# Mutating a nanobody against an Imm50 family immunity protein

The target is an Imm50 family immunity protein from Streptomyces, possibly a single domain of it. The binder, a 119-residue nanobody, meets a site made of loops and short stretches of strand. All structures and changes in binding described here come from computation, not measurement.

Target sequence: MSASDWHRTLDHLGELGDLYETLPPLNLCDPFYVHFDEREESVTVGFTTTVEPSAPPPGWLENAVNTVEFYLLFSGVAEARVFGWGPAQAQHAGLAVKDGRVLATLGNPGTGVEFRARSVHVSKTRVYKAAVSP

Starting nanobody: QVQLVESGGGLVQPGGSLRLSCAASGSGFRILGMGWYRQAPGEQRESVASMYSEDYLLYADSVKGRFTISRDNAKNTVALQMNSLKPEDTAVYYCHARAKRGYLRFIYWGQGTQVTVSS

Predicted starting complex, target first:
């Protein structure tokens, strides 16, 4: 399963499905947040993207909104590895299905996060104006 | 900095065709995607078409089936083939590019090219 097909791993698209007819490939999204919750056996990963929605929400154009932020909630997490330390600003992210589980990878050369999950869905979506090009 | 050079606008009768081209130049950036927005007098800019890869293309509903975005001969150049043009397509068309340098993302705009569809 390629990065462009990551939507097929999701149980639910949440509000993200209202914004995009076809979700941006994960390589067009920047992970910025990773939270491990041992008690819930979950991982939450936050992403931002500047890919324009095909169905922009009200006020998108009028307020010069340019950023979609969304969170993936992975449940039933096992075999988590964190190697190296650094900010969660990974340059790549990948999801795949193997043996009925979602395999997640986030990283840069020499640092990263890898884990397996039973399921994943979009748990929260926001839009806003961030500083971009001059 | 990335600079965008647009070409191909003009005056055409309804039902006619035009082809816009946009080339990105500059160093130190990776181009993630390119495309066009348009702005009619008194209106806000609206997205028309964008190409991020051969497998990830975006079109406004109003142009779907009539406009085709494609890569033109160079990997930092895109073209917009506009067929079956209508008076409602009259606007200034602005090329845009989404680019990345390290972890930073940028949106660049061209100076615009006028497309006029008039009977």

Numbering runs sequentially along each chain, without an antibody scheme. At the start, the binder's CDR2 loop lies against target residues 22 to 28, Val51 and Glu52. Its CDR3 loop reaches target Asp30, Thr50 and the C-terminal tail.

## Tyr52 to Phe and Tyr103 to Pro

Binder Tyr52, in CDR2, rests on target Leu28 and Val51 and hydrogen-bonds to target Glu52. Tyr103, in CDR3, only grazes target Asp30 and Gln89. With Phe and Pro in their places, the binder appears to bind far less tightly in the model.

No reliable complex emerges. Phe lacks the hydroxyl and Pro constrains the backbone, so either could be responsible.

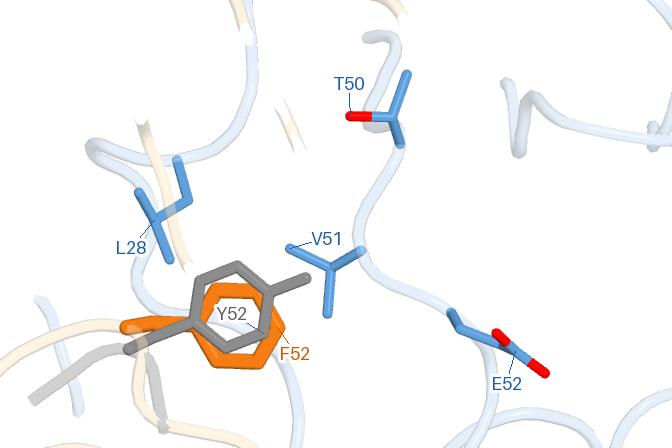
Tyr52 to Phe beside target Leu28, Thr50, Val51 and Glu52, with the old side chain gray, the new one orange and target residues blue. These views use one predicted model apiece and draw its polar contacts as dashes; the discussion ignores those that don't recur across predictions.

## Tyr52 to Thr and Tyr103 to Trp

The same two tyrosines, one well seated and one peripheral, become Thr and Trp. Per the model, this probably impairs recognition severely.

The binder's position is uncertain. Thr keeps a hydroxyl but may be too short to reach target Glu52, though the bulky Trp could also contribute.

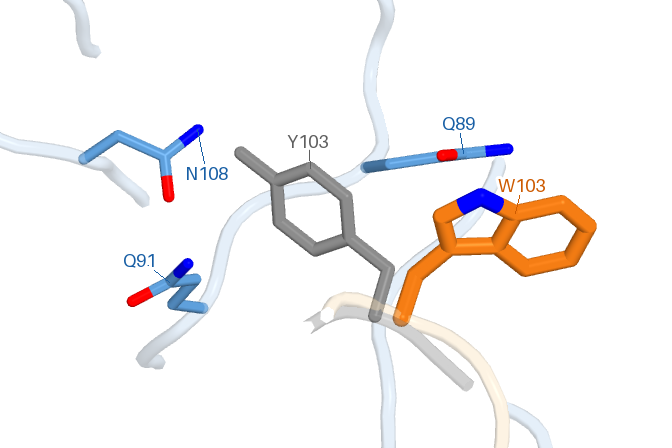
Tyr103 to Trp, overlaid on the earlier pose, near target Gln89, Gln91 and Asn108.

## His96 to Lys and Arg105 to Phe

Both mutations are in CDR3. His96 brushes target Glu52, while Arg105 forms a salt bridge with target Asp30, hydrogen-bonds to the Leu28 backbone and lies against Thr50. Predicted engagement by this variant wanes sharply.

The model cannot place it reliably. Phe can make neither of the arginine's polar bonds, a plausible cost, but the effect of Lys96 is not separable.

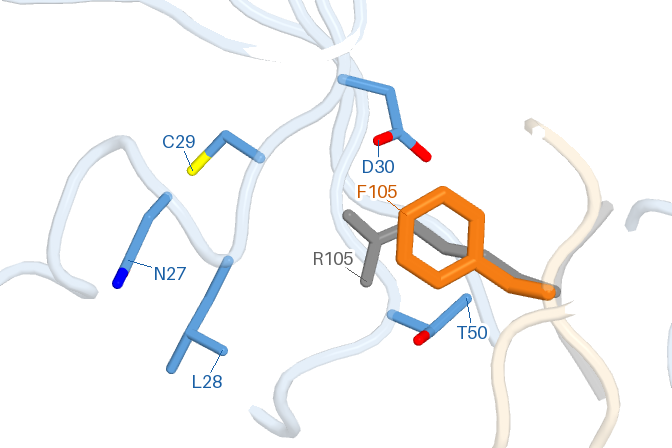
Arg105 to Phe, overlaid on the earlier pose, near target Leu28, Asp30 and Thr50.

## Tyr52 to Trp

Here only binder Tyr52 changes, the residue touching target Leu28, Val51 and Glu52. With Trp, predicted binding is much weaker.

No dependable pose results, and this time one mutation is responsible. The larger ring may fit poorly or fail to reproduce the hydrogen bond to target Glu52.

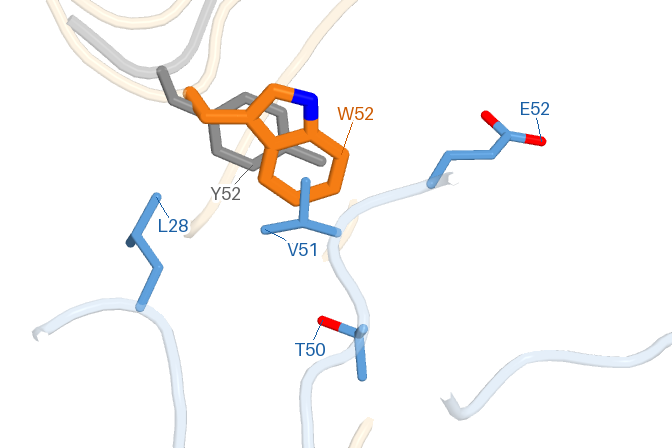
Tyr52 to Trp among target Leu28, Thr50, Val51 and Glu52.

## Tyr52 to Ile and Arg105 to Leu

Aliphatic side chains replace the binder's partners for two target acids, Glu52 and Asp30 respectively. The model suggests that recognition suffers badly.

The complex is unresolved. Neither new side chain can hydrogen-bond, which may leave both carboxylates poorly satisfied.

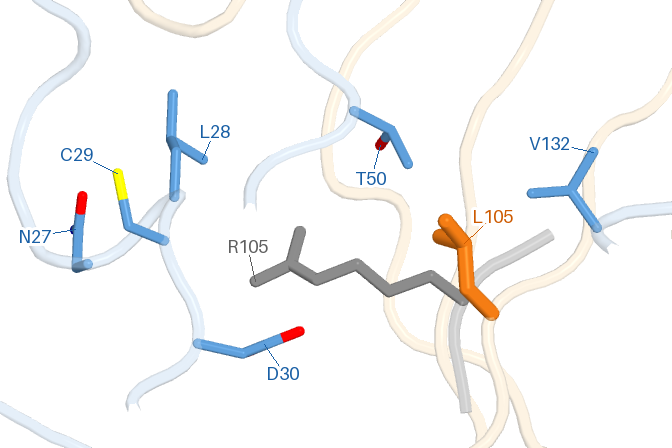
Arg105 to Leu, overlaid on the earlier pose, near target Leu28, Asp30, Thr50 and Val132.

## Arg105 to Tyr

Binder Arg105, which contacts target Leu28, Asp30 and Thr50, now changes alone. Computed engagement by the Tyr variant falls steeply.

There are no trustworthy contacts to inspect. In this version of CDR3, tyrosine apparently cannot make up for the arginine's interactions.

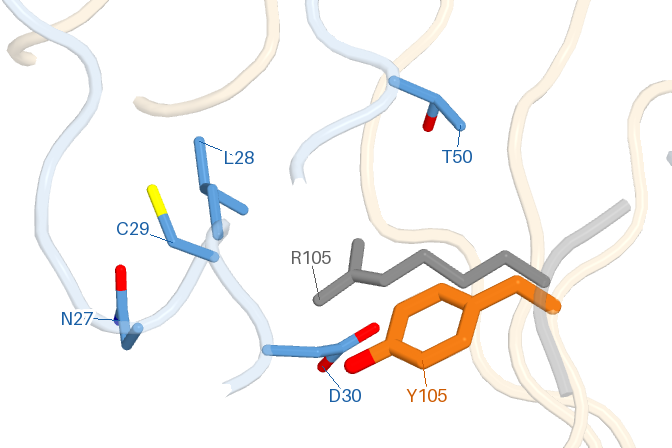
Arg105 to Tyr, overlaid on the earlier pose, near target Leu28, Asp30 and Thr50.

## Leu58 to Val and Phe106 to Lys

Leu58, in CDR2, leans on target Glu52, and Phe106, in CDR3, on target Ser133. With Val and Lys, the binder is expected to bind far less tightly.

It finds no convincing position. Shortening one side chain and charging the other could each sacrifice packing.

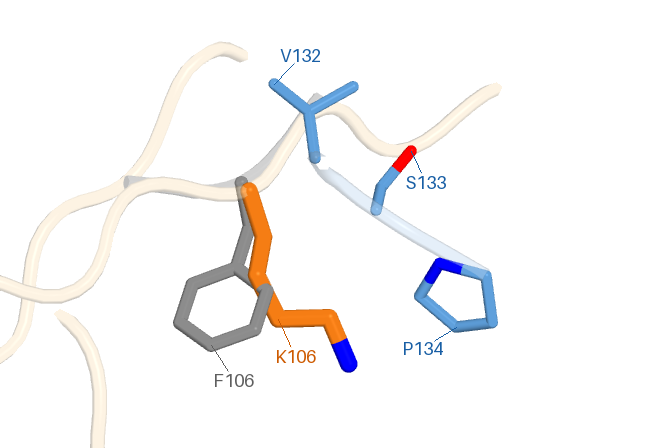
Phe106 to Lys, overlaid on the earlier pose, beside target Val132, Ser133 and Pro134.

## Tyr52 to Asn and Ile107 to Leu

This design pairs Asn at binder position 52, over target Leu28, Val51 and Glu52, with Leu in place of CDR3 Ile107, which touches target Val132. Per the model, recognition is probably greatly impaired.

The pose is unreliable. Asn is polar but lacks tyrosine's reach and ring, making it the likelier cause, although Leu107 is untested alone.

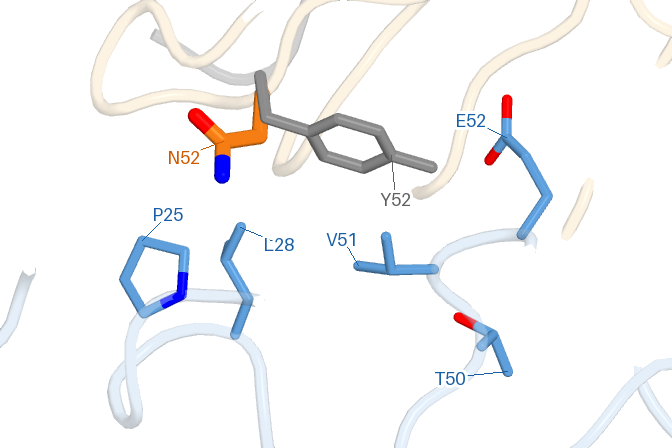
Tyr52 to Asn, overlaid on the earlier pose, near target Pro25, Leu28, Val51 and Glu52.

## Tyr56 to Arg and Tyr108 to Phe

Tyr56, in CDR2, spreads over target Thr22, Leu23, Pro24, Pro25, Leu28 and Val51 and hydrogen-bonds to the Thr22 backbone. Tyr108, in CDR3, rests on target Pro134. Predicted engagement by the double variant drops heavily.

No clear binding mode appears. A flexible, charged Arg probably suits this proline-rich, largely nonpolar patch poorly, though Phe108 may share the blame. The starting nanobody is still the best design so far.

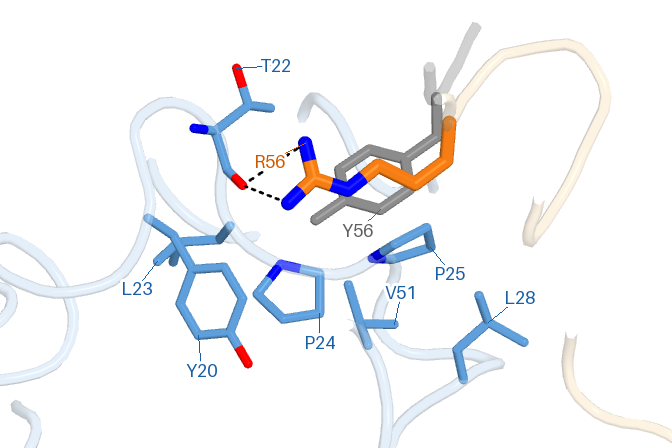
Tyr56 to Arg against target Thr22, Leu23, Pro24, Pro25, Leu28 and Val51.

## Tyr103 to Arg and Arg105 to Lys

Binder Tyr103 hardly reaches target Asp30 and Gln89, whereas Arg105 holds target Asp30, Leu28 and Thr50. With Arg103 and Lys105, the binder appears to bind more tightly in the model.

Arg103 lies against target Gln89 and hydrogen-bonds to it. Lys105 keeps the Asp30 salt bridge and Thr50 packing, and trades the Leu28 bond for bonds to Thr48. Its backbone also pairs with that of target Ser133. The wider polar network probably helps, though neither mutation can be credited alone. Both are carried forward.

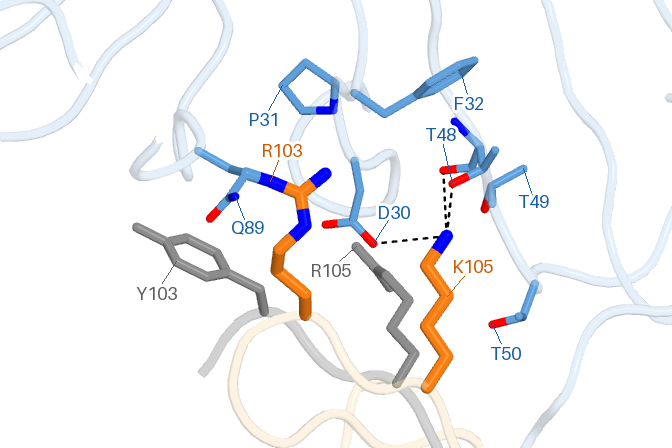
Tyr103 to Arg and Arg105 to Lys with target Asp30, Thr48, Thr49, Thr50 and Gln89.

## Ser50 to Lys and Phe106 to Tyr

Ser50, in CDR2, hydrogen-bonds to target Glu52, and Phe106 sits by the target's tail. Per the model, these mutations probably damage recognition severely relative to the best design so far.

The complex loses definition. Lys complements a glutamate in charge, but may be too long where Ser already reaches. The new hydroxyl at 106 might also interfere.

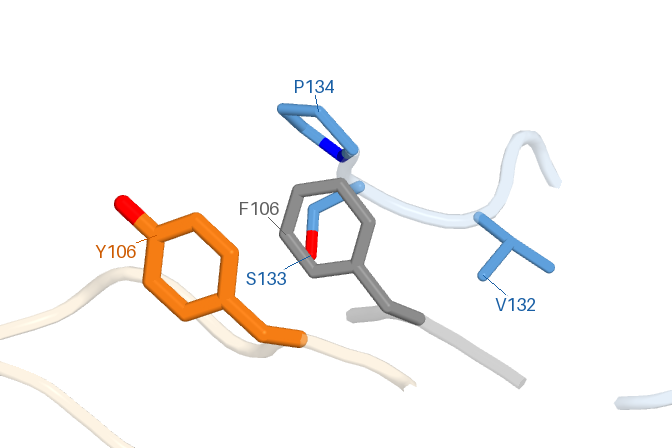
Phe106 to Tyr beside target Val132, Ser133 and Pro134.

## Leu32 to Val

Leu32, in CDR1, makes only glancing contact with target Leu28 and Thr50. Predicted engagement by the Val variant intensifies.

Val32 settles against target Thr50. Binder framework residues Tyr37 and Arg45 now touch target Leu61, and binder Tyr52 gains a bond to the target Glu52 backbone. Binder Gln44 leaves target Glu62, while target Glu21 loses both a salt bridge with binder Lys64 and an unfavorable approach by binder Asp61. The shorter side chain seems to let the whole nanobody reseat. Val32 is kept.

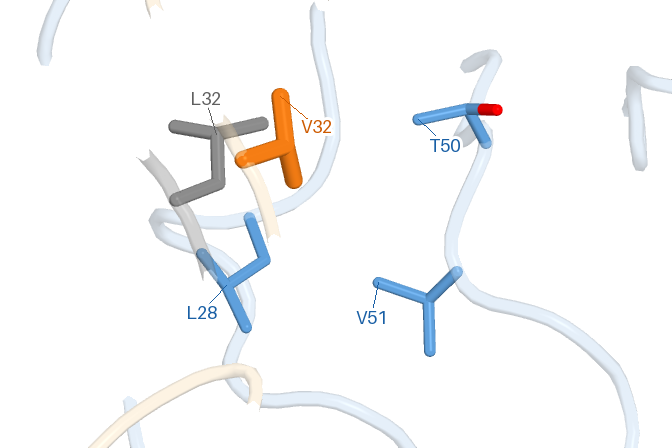
Leu32 to Val near target Leu28, Thr50 and Val51.

## Arg98 to Tyr and Leu104 to Ile

In CDR3, Arg98 lies along target Thr50 and Glu52, bonding to the backbone of the first and forming a salt bridge with the second. Leu104 skims target Ala131. With Tyr and Ile, modelled binding is far weaker than for the best design so far.

No credible pose remains. A rigid ring probably cannot reproduce the arginine's bonds, though Ile104 is not ruled out.

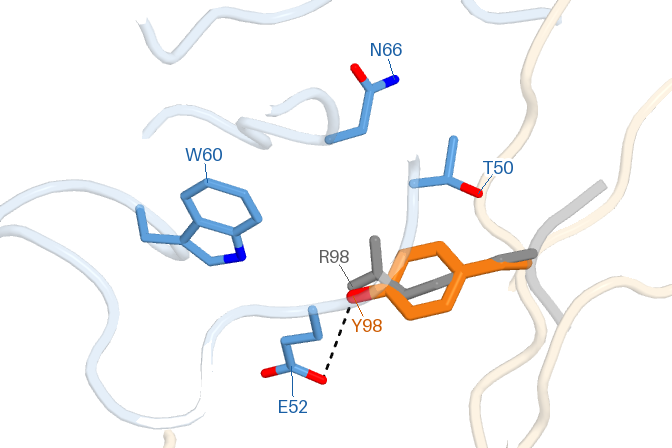
Arg98 to Tyr among target Thr50, Glu52, Trp60 and Asn66.

## Leu104 to Asn and Lys105 to Tyr

Binder Leu104 scarcely contacts target Ala131. Lys105 pairs with target Asp30, bonds to Thr48 and lies along Thr48 to Thr50. Per the model, these mutations probably enhance recognition, and both are retained.

Asn104 meets target Val132. Tyr105 hydrogen-bonds to target Asp30, Thr48 and the backbones of Thr48 and Thr49, and covers Thr48, Thr49, Thr50 and Thr67. Binder Arg103 packs against target Gln89, and Arg98 gains a bond to Thr50 but loses its Glu52 salt bridge.

Tyr105 fared badly in the starting nanobody, so context matters. The mutations at 32, 103 or 104 may let the ring fit.

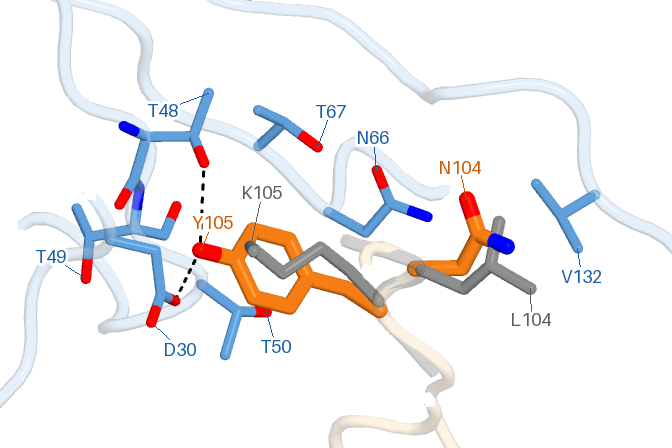
Leu104 to Asn and Lys105 to Tyr with target Asp30, Thr48, Thr49, Thr50, Thr67 and Val132.

## Tyr56 to Phe and Arg98 to Gln

Binder Tyr56 covers target Thr22 to Pro25 and Val51, bonding to the Thr22 backbone. Arg98 bonds to target Thr50 and touches Thr50, Glu52 and Trp60. Computed engagement by this variant declines drastically against the best design so far.

The model offers no firm placement. Phe removes a hydroxyl and Gln gives up length and charge, so either loss could matter. Neither is kept.

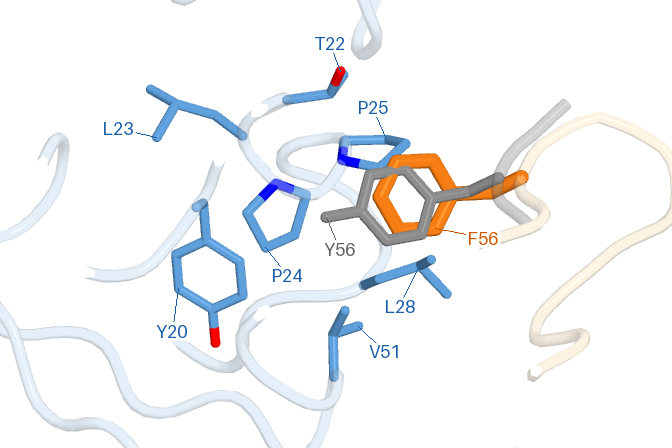
Tyr56 to Phe against target Thr22, Leu23, Pro24, Pro25 and Val51.

## The final design and what the target wants

The best design overall carries Leu32 to Val, Tyr103 to Arg, Leu104 to Asn and Arg105 to Tyr. Its interface is confidently modelled, and its predicted binding is far better than at the start.

Final nanobody: QVQLVESGGGLVQPGGSLRLSCAASGSGFRIVGMGWYRQAPGEQRESVASMYSEDYLLYADSVKGRFTISRDNAKNTVALQMNSLKPEDTAVYYCHARAKRGRNYFIYWGQGTQVTVSS

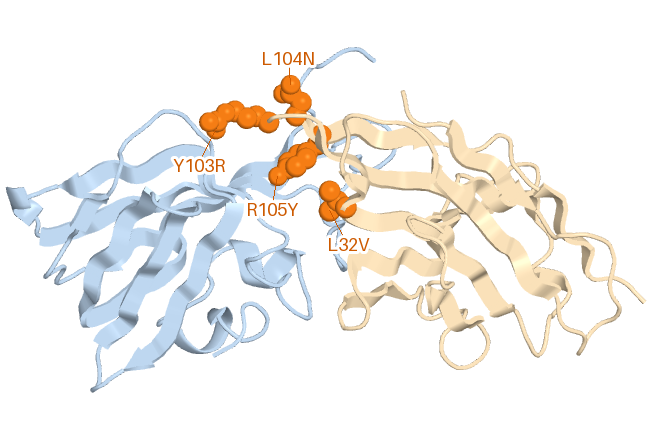
The final complex, with the target pale blue, the binder pale orange and side chains that differ from the start as orange spheres.

The predictions favor keeping CDR2 intact: a small hydrogen-bonding Ser50, Tyr52 and Leu58 around target Glu52, and Tyr56 across the proline-rich loop. In CDR1, they favor a compact Val32 against target Thr50.

In CDR3, they favor long, basic side chains: Arg98 at target Thr50, Lys100 at Asp30 and Arg103 at Gln89. Position 105 appears to need a hydrogen-bond donor for target Asp30, with Tyr favored only alongside the other retained mutations. Asn104 and Phe106 meet target Val132.

The predictions argue against replacing binder Tyr52, Tyr56 or Arg98, putting lysine at 50, or placing a purely nonpolar side chain at 105. Most of these cautions come from paired mutations, so they are less certain than the single-mutation evidence against Trp52.